# Point mutations in a helical minibinder against HoxW

The starting design was a 64-residue minibinder of two helices, modelled against HoxW, the soluble hydrogenase processing peptidase from Pseudomonadota.

Target sequence: MNARIVLLALGNPERGDDGAGPAVAARLRGRLPAGVALRLCDGDLLGQIETWRDLEALVCVDASAPQGEPGRIRRLDPGADGLFRDISLTSSHGFGLAEALGLARTLGLAPPRVVVYALEGSRFTPGAPLSGAVAAALDGLAARLLDELVRLAAKAPARS

Starting binder sequence: MKKISKSKQKKAERAIDRFEKWMERSIKYFEKTSEDEEEFERRLQKLEKAFERFQKLIDKFLKR

Predicted starting complex, target first:
């Protein structure tokens, strides 16, 4: 894999709105700029950290816990804003994105650019479909992710 | 001979401390929320696998 930019889509499609990441990833398949790879991750974030060493940028997308505005899209910069606190719903006993990014920074493995997109969910019941609010937000989220990735790809100096 | 820079050693120690604290929180959560001993043991097995993964990460980091 020669990509220097990764879109990492997190979540479990079998658990309601936790499927938002995989769902938006499906909408972006085949539409990503050159130099951008798509990865799906459902649980093994510790295994992902080693792959981050040589990246120019990592863009993550995940569902977030309910905060009263289902379908709301938030763009987070974990280096500037500290840890975000919203992906604990993938599992209360799982190693989450916030912990993985903290370890990566501690170990000097974090890419120079890290951005997290959170789509606020409302329903995380096993077997449930995406809620209406989350499903309605996917096109907008895909557009924002694509715009971000195009901007990052234009800034990557590997073209010389 | 295994030479590890002081800077790398301190980074590894901070990462270990961070991971140990996460493990402690997880164990307390499992004790509180597991329905029975069997579920608690299954959750501990998953935590052990996460620990093995973490050890490999630290080992690779120190060898760089």

All structures and outcomes here were computed by structure prediction, and none was measured in an assay.

Both binder helices lay against a largely hydrophobic patch of the target. On helix 1, Ala15 touched target Leu107, Arg18 lay against target Gly102 and Leu103, and Phe19 met target Leu46 and Phe95. Binder Trp22 covered target Gly94, Phe95 and Glu99, and binder Arg25 formed a salt bridge with that glutamate.

On helix 2, Arg53 contacted target Leu46 and formed a salt bridge with target Asp44. Binder Phe54 rested on target Leu103, while binder Leu57, Ile58 and Phe61 gathered around target Leu107. Binder Leu57 also reached target Ile49 and Glu50, and binder Lys60 touched the latter. The binder's terminal Arg64 lay near the like-charged Arg53 of the target.

Each mutant was made from, and compared with, the best design up to that point, called the template. Mutations always refer to the binder.

## 1. K11R

Carrying K11R, the binder was predicted to bind about as well as the template, here the starting design. Lys11 on helix 1 had only grazed target Thr106 and Leu107, whereas the arginine donated a hydrogen bond to the backbone of Thr106. Such a bond at the rim competes with water and may yield little net gain. The mutation was not kept.

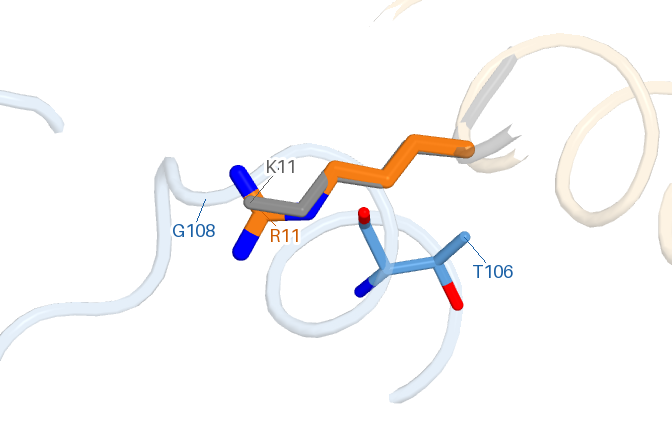
The K11R site near target Thr106 and Gly108, with the old side chain in gray, the new one in orange and target residues in blue. Throughout, dashed lines are the polar contacts of just the one model drawn; the text counts only contacts that most of the models share.

## 2. R18F

R18F tightened the binder's modelled hold on the target relative to the template. Arg18 on helix 1 had lain against target Gly102 and Leu103, and the phenylalanine kept these contacts while adding target Glu99. Because glycine has no side chain, it leaves a flat spot on a helix, which a nonpolar ring plausibly covers better than a flexible, charged residue. This mutant became the template.

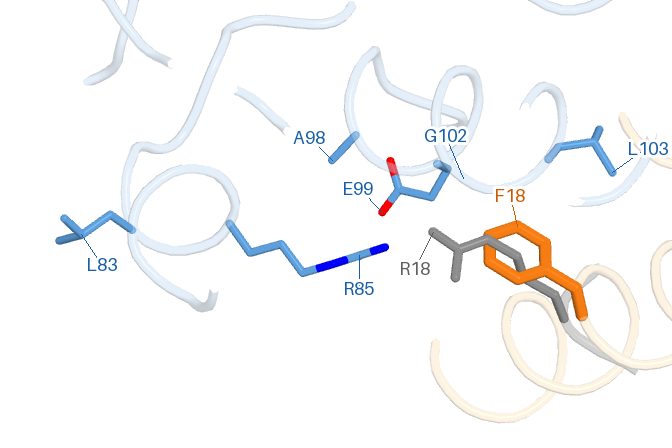
The R18F site with target Glu99, Gly102, Leu103 and their neighbours.

## 3. K11R

In the K11R mutant, now built on the Phe18 template, the predicted association was weaker than in that template. Both lysine and arginine skimmed target Thr106 and Leu107. The arginine also brushed target Gly108, but the earlier backbone hydrogen bond was absent. These slight contacts did not explain the decline, and Lys11 stayed.

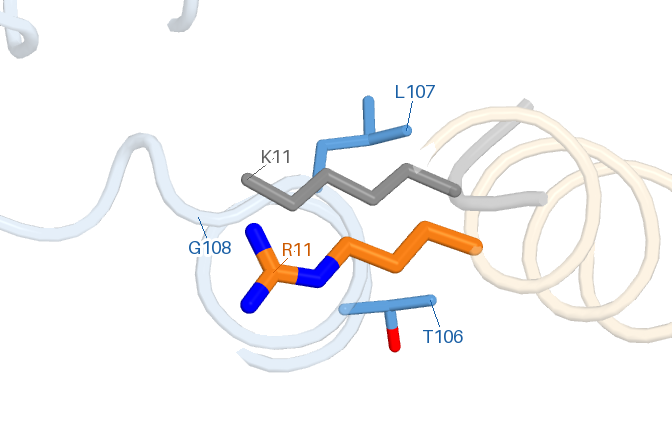
The K11R site with target Thr106, Leu107 and Gly108.

## 4. L57H

The L57H mutant was predicted to bind far worse than the template. Leu57 on helix 2 had nestled among target Ile49, Leu103 and Leu107, but with histidine the binder could not be placed reliably. A polar imidazole was probably a poor match for these aliphatic side chains, which offer it no hydrogen-bond partner. Leu57 was retained.

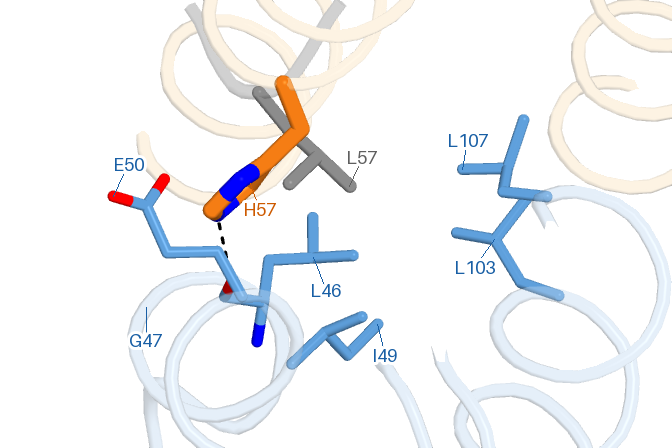
The L57H site with target Leu46, Ile49, Glu50, Leu103 and Leu107.

## 5. F19I

Predicted affinity after F19I fell far below that of the template. Phe19 on helix 1 had contacted target Leu46 and Phe95, and the mutant yielded no dependable binding arrangement. Isoleucine is hydrophobic but shorter and branched near the backbone, so the site seemed to need the reach and flat shape of the phenyl ring. The mutation was discarded.

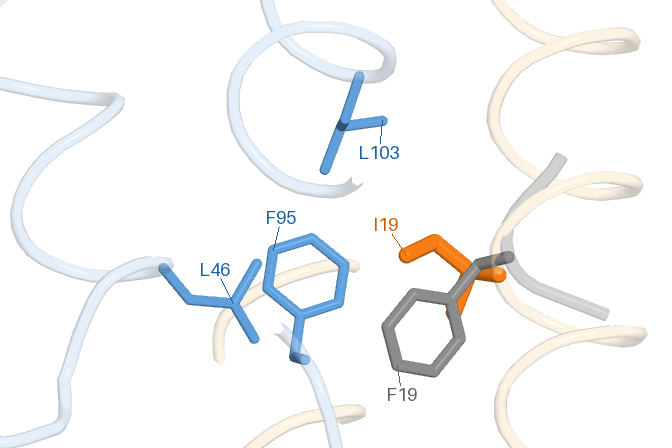
The F19I site with target Leu46, Phe95 and Leu103.

## 6. R53Y

With R53Y, the binder was expected to bind much more poorly than the template. Binder Arg53 on helix 2 had lain along target Asp44 and Leu46, while the position of the tyrosine mutant on the target was uncertain. Trading a flexible cation for a rigid, neutral ring beside an aspartate was a plausible cause. The template was unchanged.

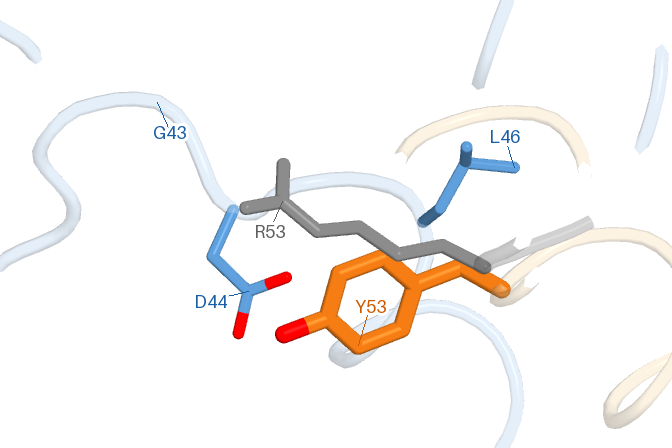
The R53Y site with target Gly43, Asp44 and Leu46.

## 7. W22F

W22F left the computed grip on the target looser than the template's. The phenylalanine on helix 1 touched the same target residues as Trp22, namely Gly94, Phe95 and Glu99, so no lost partner accounted for the result. The larger indole may simply have covered this surface more fully. Trp22 was kept.

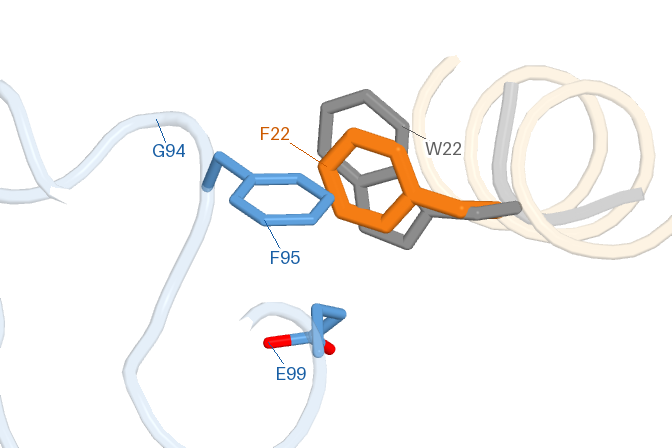
The W22F site with target Gly94, Phe95 and Glu99.

## 8. F19Y

In the F19Y mutant, the modelled interaction was far weaker than in the template. Phe19 had bridged target Leu46 and Phe95, whereas the tyrosine retained only Phe95. The added hydroxyl may have been hard to accommodate among nonpolar groups. Together with F19I, this suggested a close fit to phenylalanine that neither hydrophobicity nor aromaticity alone could supply, and Phe19 remained.

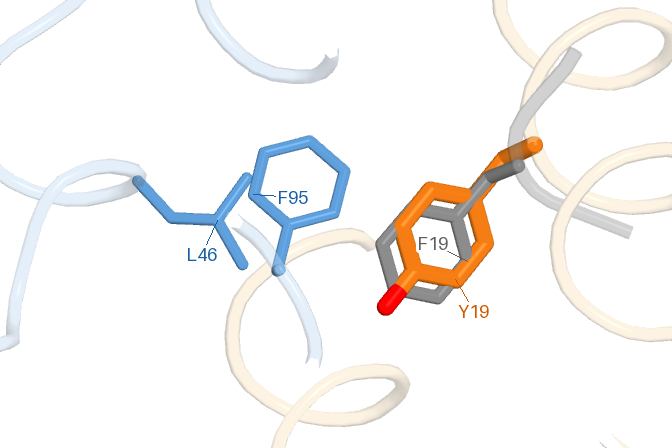
The F19Y site with target Leu46 and Phe95.

## 9. A50L

The A50L mutant was predicted to bind better than the template. Ala50 on helix 2 had scarcely reached target Leu46, but the leucine settled against both Leu46 and target Phe95, apparently filling unused hydrophobic space. The gain came although binder Arg53 lost contact with target Leu46, and binder Leu57 with target Leu103 and Leu107. The new template carried R18F/A50L.

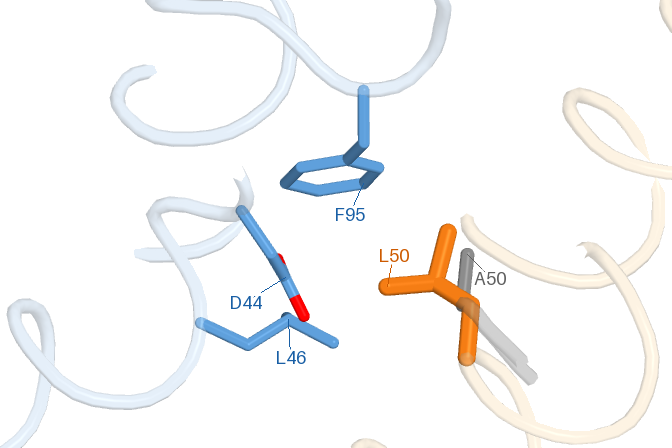
The A50L site with target Asp44, Leu46 and Phe95.

## 10. R64N

Computed affinity after R64N was essentially that of the template. The terminal Arg64 had made only glancing contact with target Glu50 and Arg53, and the asparagine had no persistent partner. Removing a positive charge near the target's arginine brought no evident benefit, perhaps because the chain end was exposed and mobile. The mutation was not adopted.

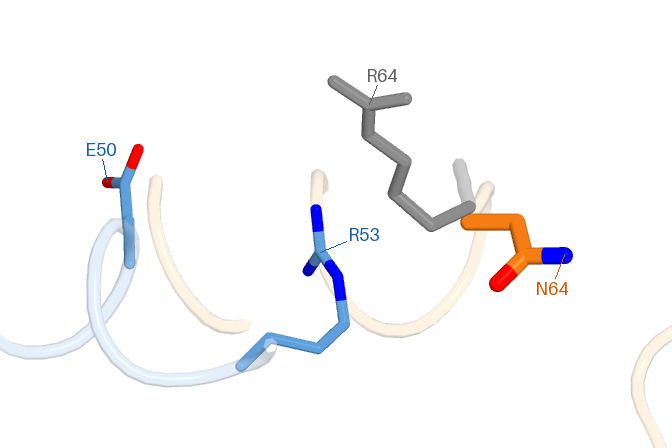
The R64N site with target Glu50 and Arg53.

## 11. I58Y

Carrying I58Y, the binder was predicted to bind far less well than the template. Ile58 on helix 2 had lightly touched target Leu107, and the tyrosine made no lasting contact. Elsewhere, binder Arg53 gained target Leu46, binder Leu57 gained target Ile49 and Leu107, and binder Phe54 lost target Leu46. These shifts suggested that the bulky ring disturbed the seating of the helix. Ile58 stayed.

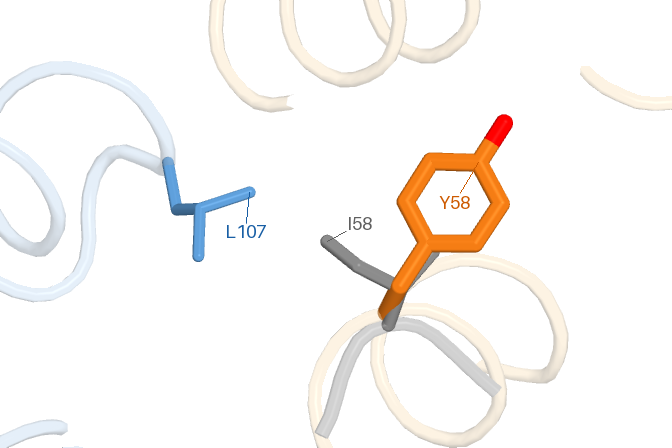
The I58Y site with target Leu107.

## 12. R53K

R53K left the predicted hold on the target much as it was in the template. The lysine preserved the salt bridge to target Asp44, though with less packing against it. Binder Leu57 picked up target Ile49 and Leu107, and binder Phe54 lost target Leu46. Set beside R53Y, this implied that a flexible positive side chain mattered more than arginine specifically. The template kept its arginine.

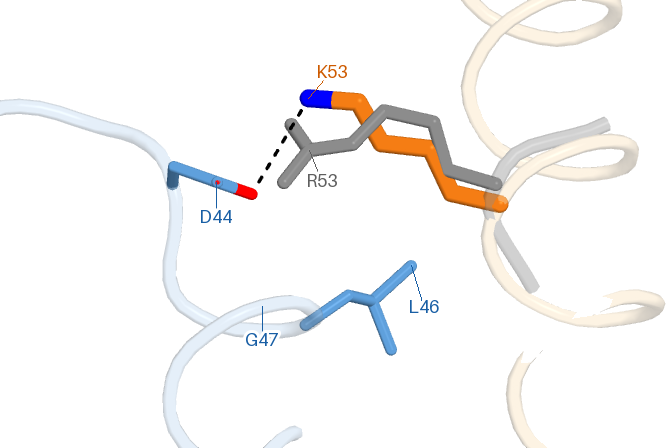
The R53K site with target Asp44, Leu46 and Gly47.

## 13. K60R

In the K60R mutant, the computed association was stronger than in the template. Lys60 on helix 2 had no stable target partner in that template, whereas the arginine formed a salt bridge with target Glu50. Binder Arg53 also regained contact with target Leu46. The longer reach and broad guanidinium group of arginine probably engaged the carboxylate more readily. The template now carried R18F/A50L/K60R.

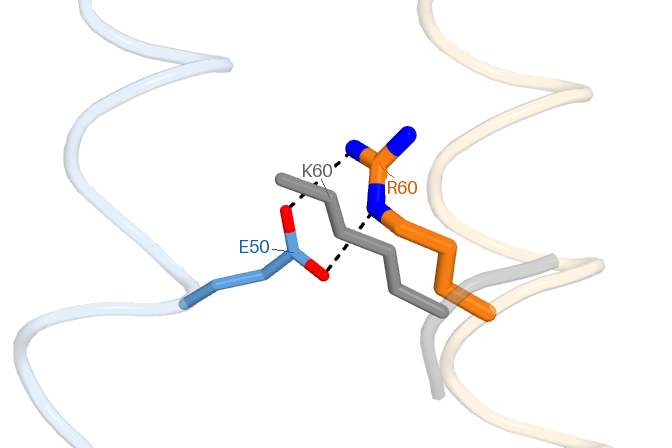
The K60R site with target Glu50.

## 14. F61Y

The F61Y mutant was predicted to bind about as well as the template. Like Phe61 on helix 2, the tyrosine leaned on target Leu107, and it added a hydrogen bond to that residue's backbone. The hydroxyl found a partner here, unlike at position 19, but the bond may only have repaid the cost of displacing water. Phe61 was retained.

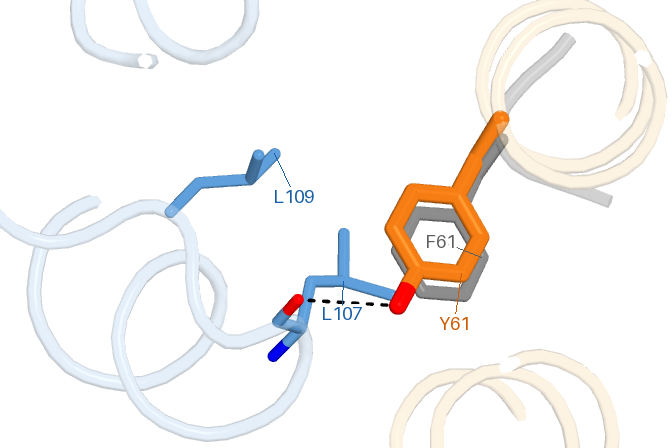
The F61Y site with target Leu107 and Leu109.

## 15. A15S

Modelled affinity after A15S was sharply reduced from that of the template. Both alanine and serine on helix 1 touched target Leu107, although binder Arg53 lost its contact with target Leu46. The contacts alone did not explain so large a drop. Placing a hydroxyl against a leucine, and the lower helix propensity of serine, may both have contributed. Ala15 was kept.

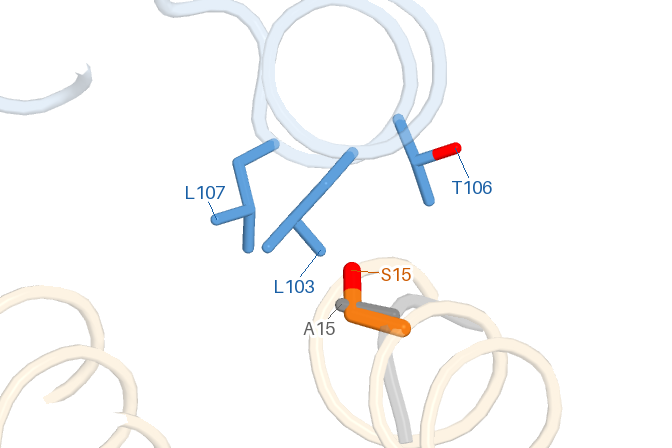
The A15S site with target Leu103, Thr106 and Leu107.

## 16. I58F

With I58F, the binder was expected to bind far worse than the template. Ile58 had rested against target Leu107, and the phenylalanine made no consistent target contact. Because this echoed I58Y without a hydroxyl, the bulk or shape of the ring was the likelier problem in both mutants. The mutation was rejected.

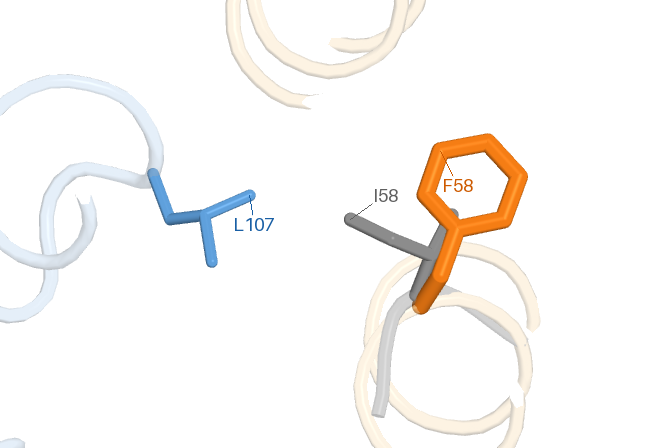
The I58F site with target Leu107.

## 17. I58V

I58V left the modelled hold on the target about equal to the template's. Valine also failed to maintain the contact of Ile58 with target Leu107, so losing that contact could not by itself explain the aromatic mutants. The position appeared to accept a compact, branched side chain but not a large ring. The template kept Ile58.

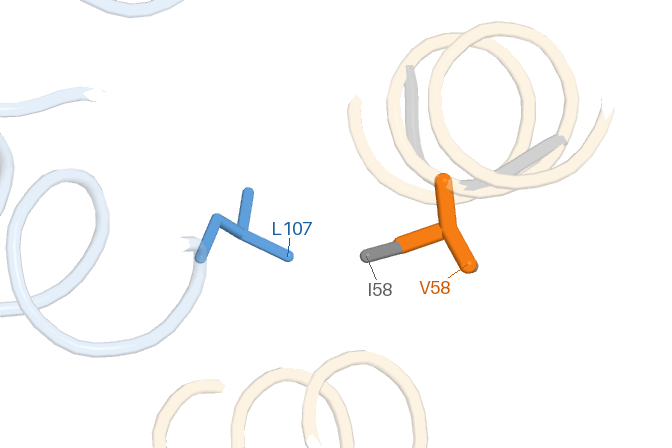
The I58V site with target Leu107.

## 18. F54M

In the F54M mutant, the predicted interaction was much weaker than in the template. Phe54 on helix 2 had sat against target Leu103, whereas methionine only brushed that residue and target Leu46. A new contact between binder Leu57 and target Ile49 did not compensate. The slender, flexible chain probably filled this central space less well than a rigid ring. Phe54 remained.

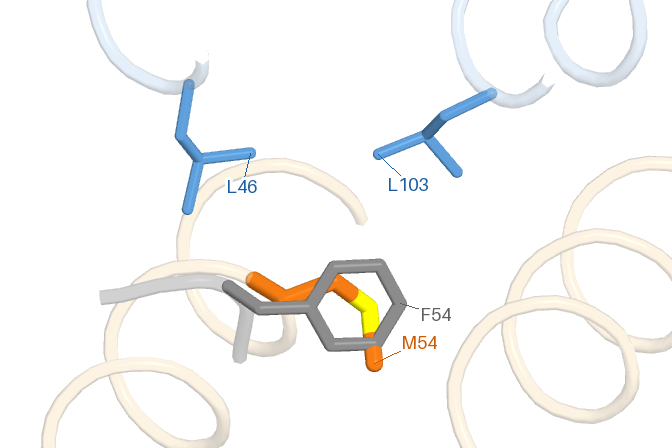
The F54M site with target Leu46 and Leu103.

## The final design

The best design overall carried R18F/A50L/K60R. It was predicted to bind far better than the starting design, and its interface was modelled with confidence.

Final binder sequence: MKKISKSKQKKAERAIDFFEKWMERSIKYFEKTSEDEEEFERRLQKLEKLFERFQKLIDRFLKR

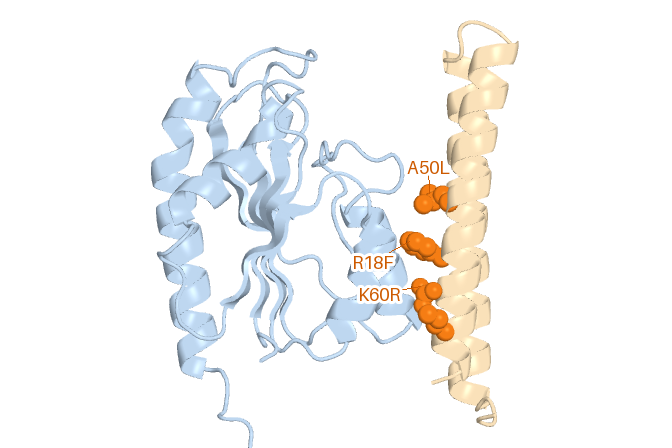
The whole final complex, with the target in pale blue, the binder in pale orange and the side chains that differ from the start as orange spheres.

## What the predictions favor against HoxW

The predictions favored close nonpolar packing over target Leu46, Phe95, Gly102, Leu103 and Leu107. On binder helix 1, this meant a small alanine at position 15, phenylalanines at 18 and 19, and a broad tryptophan at 22. On helix 2, it meant a space-filling leucine at 50, phenylalanine at 54, leucine at 57, a compact isoleucine or valine at 58, and either phenylalanine or tyrosine at 61.

Beside this patch, they favored positive charges facing the target's acidic residues: arginine or lysine at binder position 53 for target Asp44, and arginine at binder position 60 for target Glu50. Changes at the binder's peripheral positions 11 and 64 brought no predicted gain, nor did new hydrogen bonds to the target backbone.

The changes to avoid in the binder, by these predictions, were polar groups at 15, 19 or 57, smaller or nonaromatic replacements for the rings at 19, 22 and 54, an aromatic ring at 58, and a neutral ring in place of the cation at 53.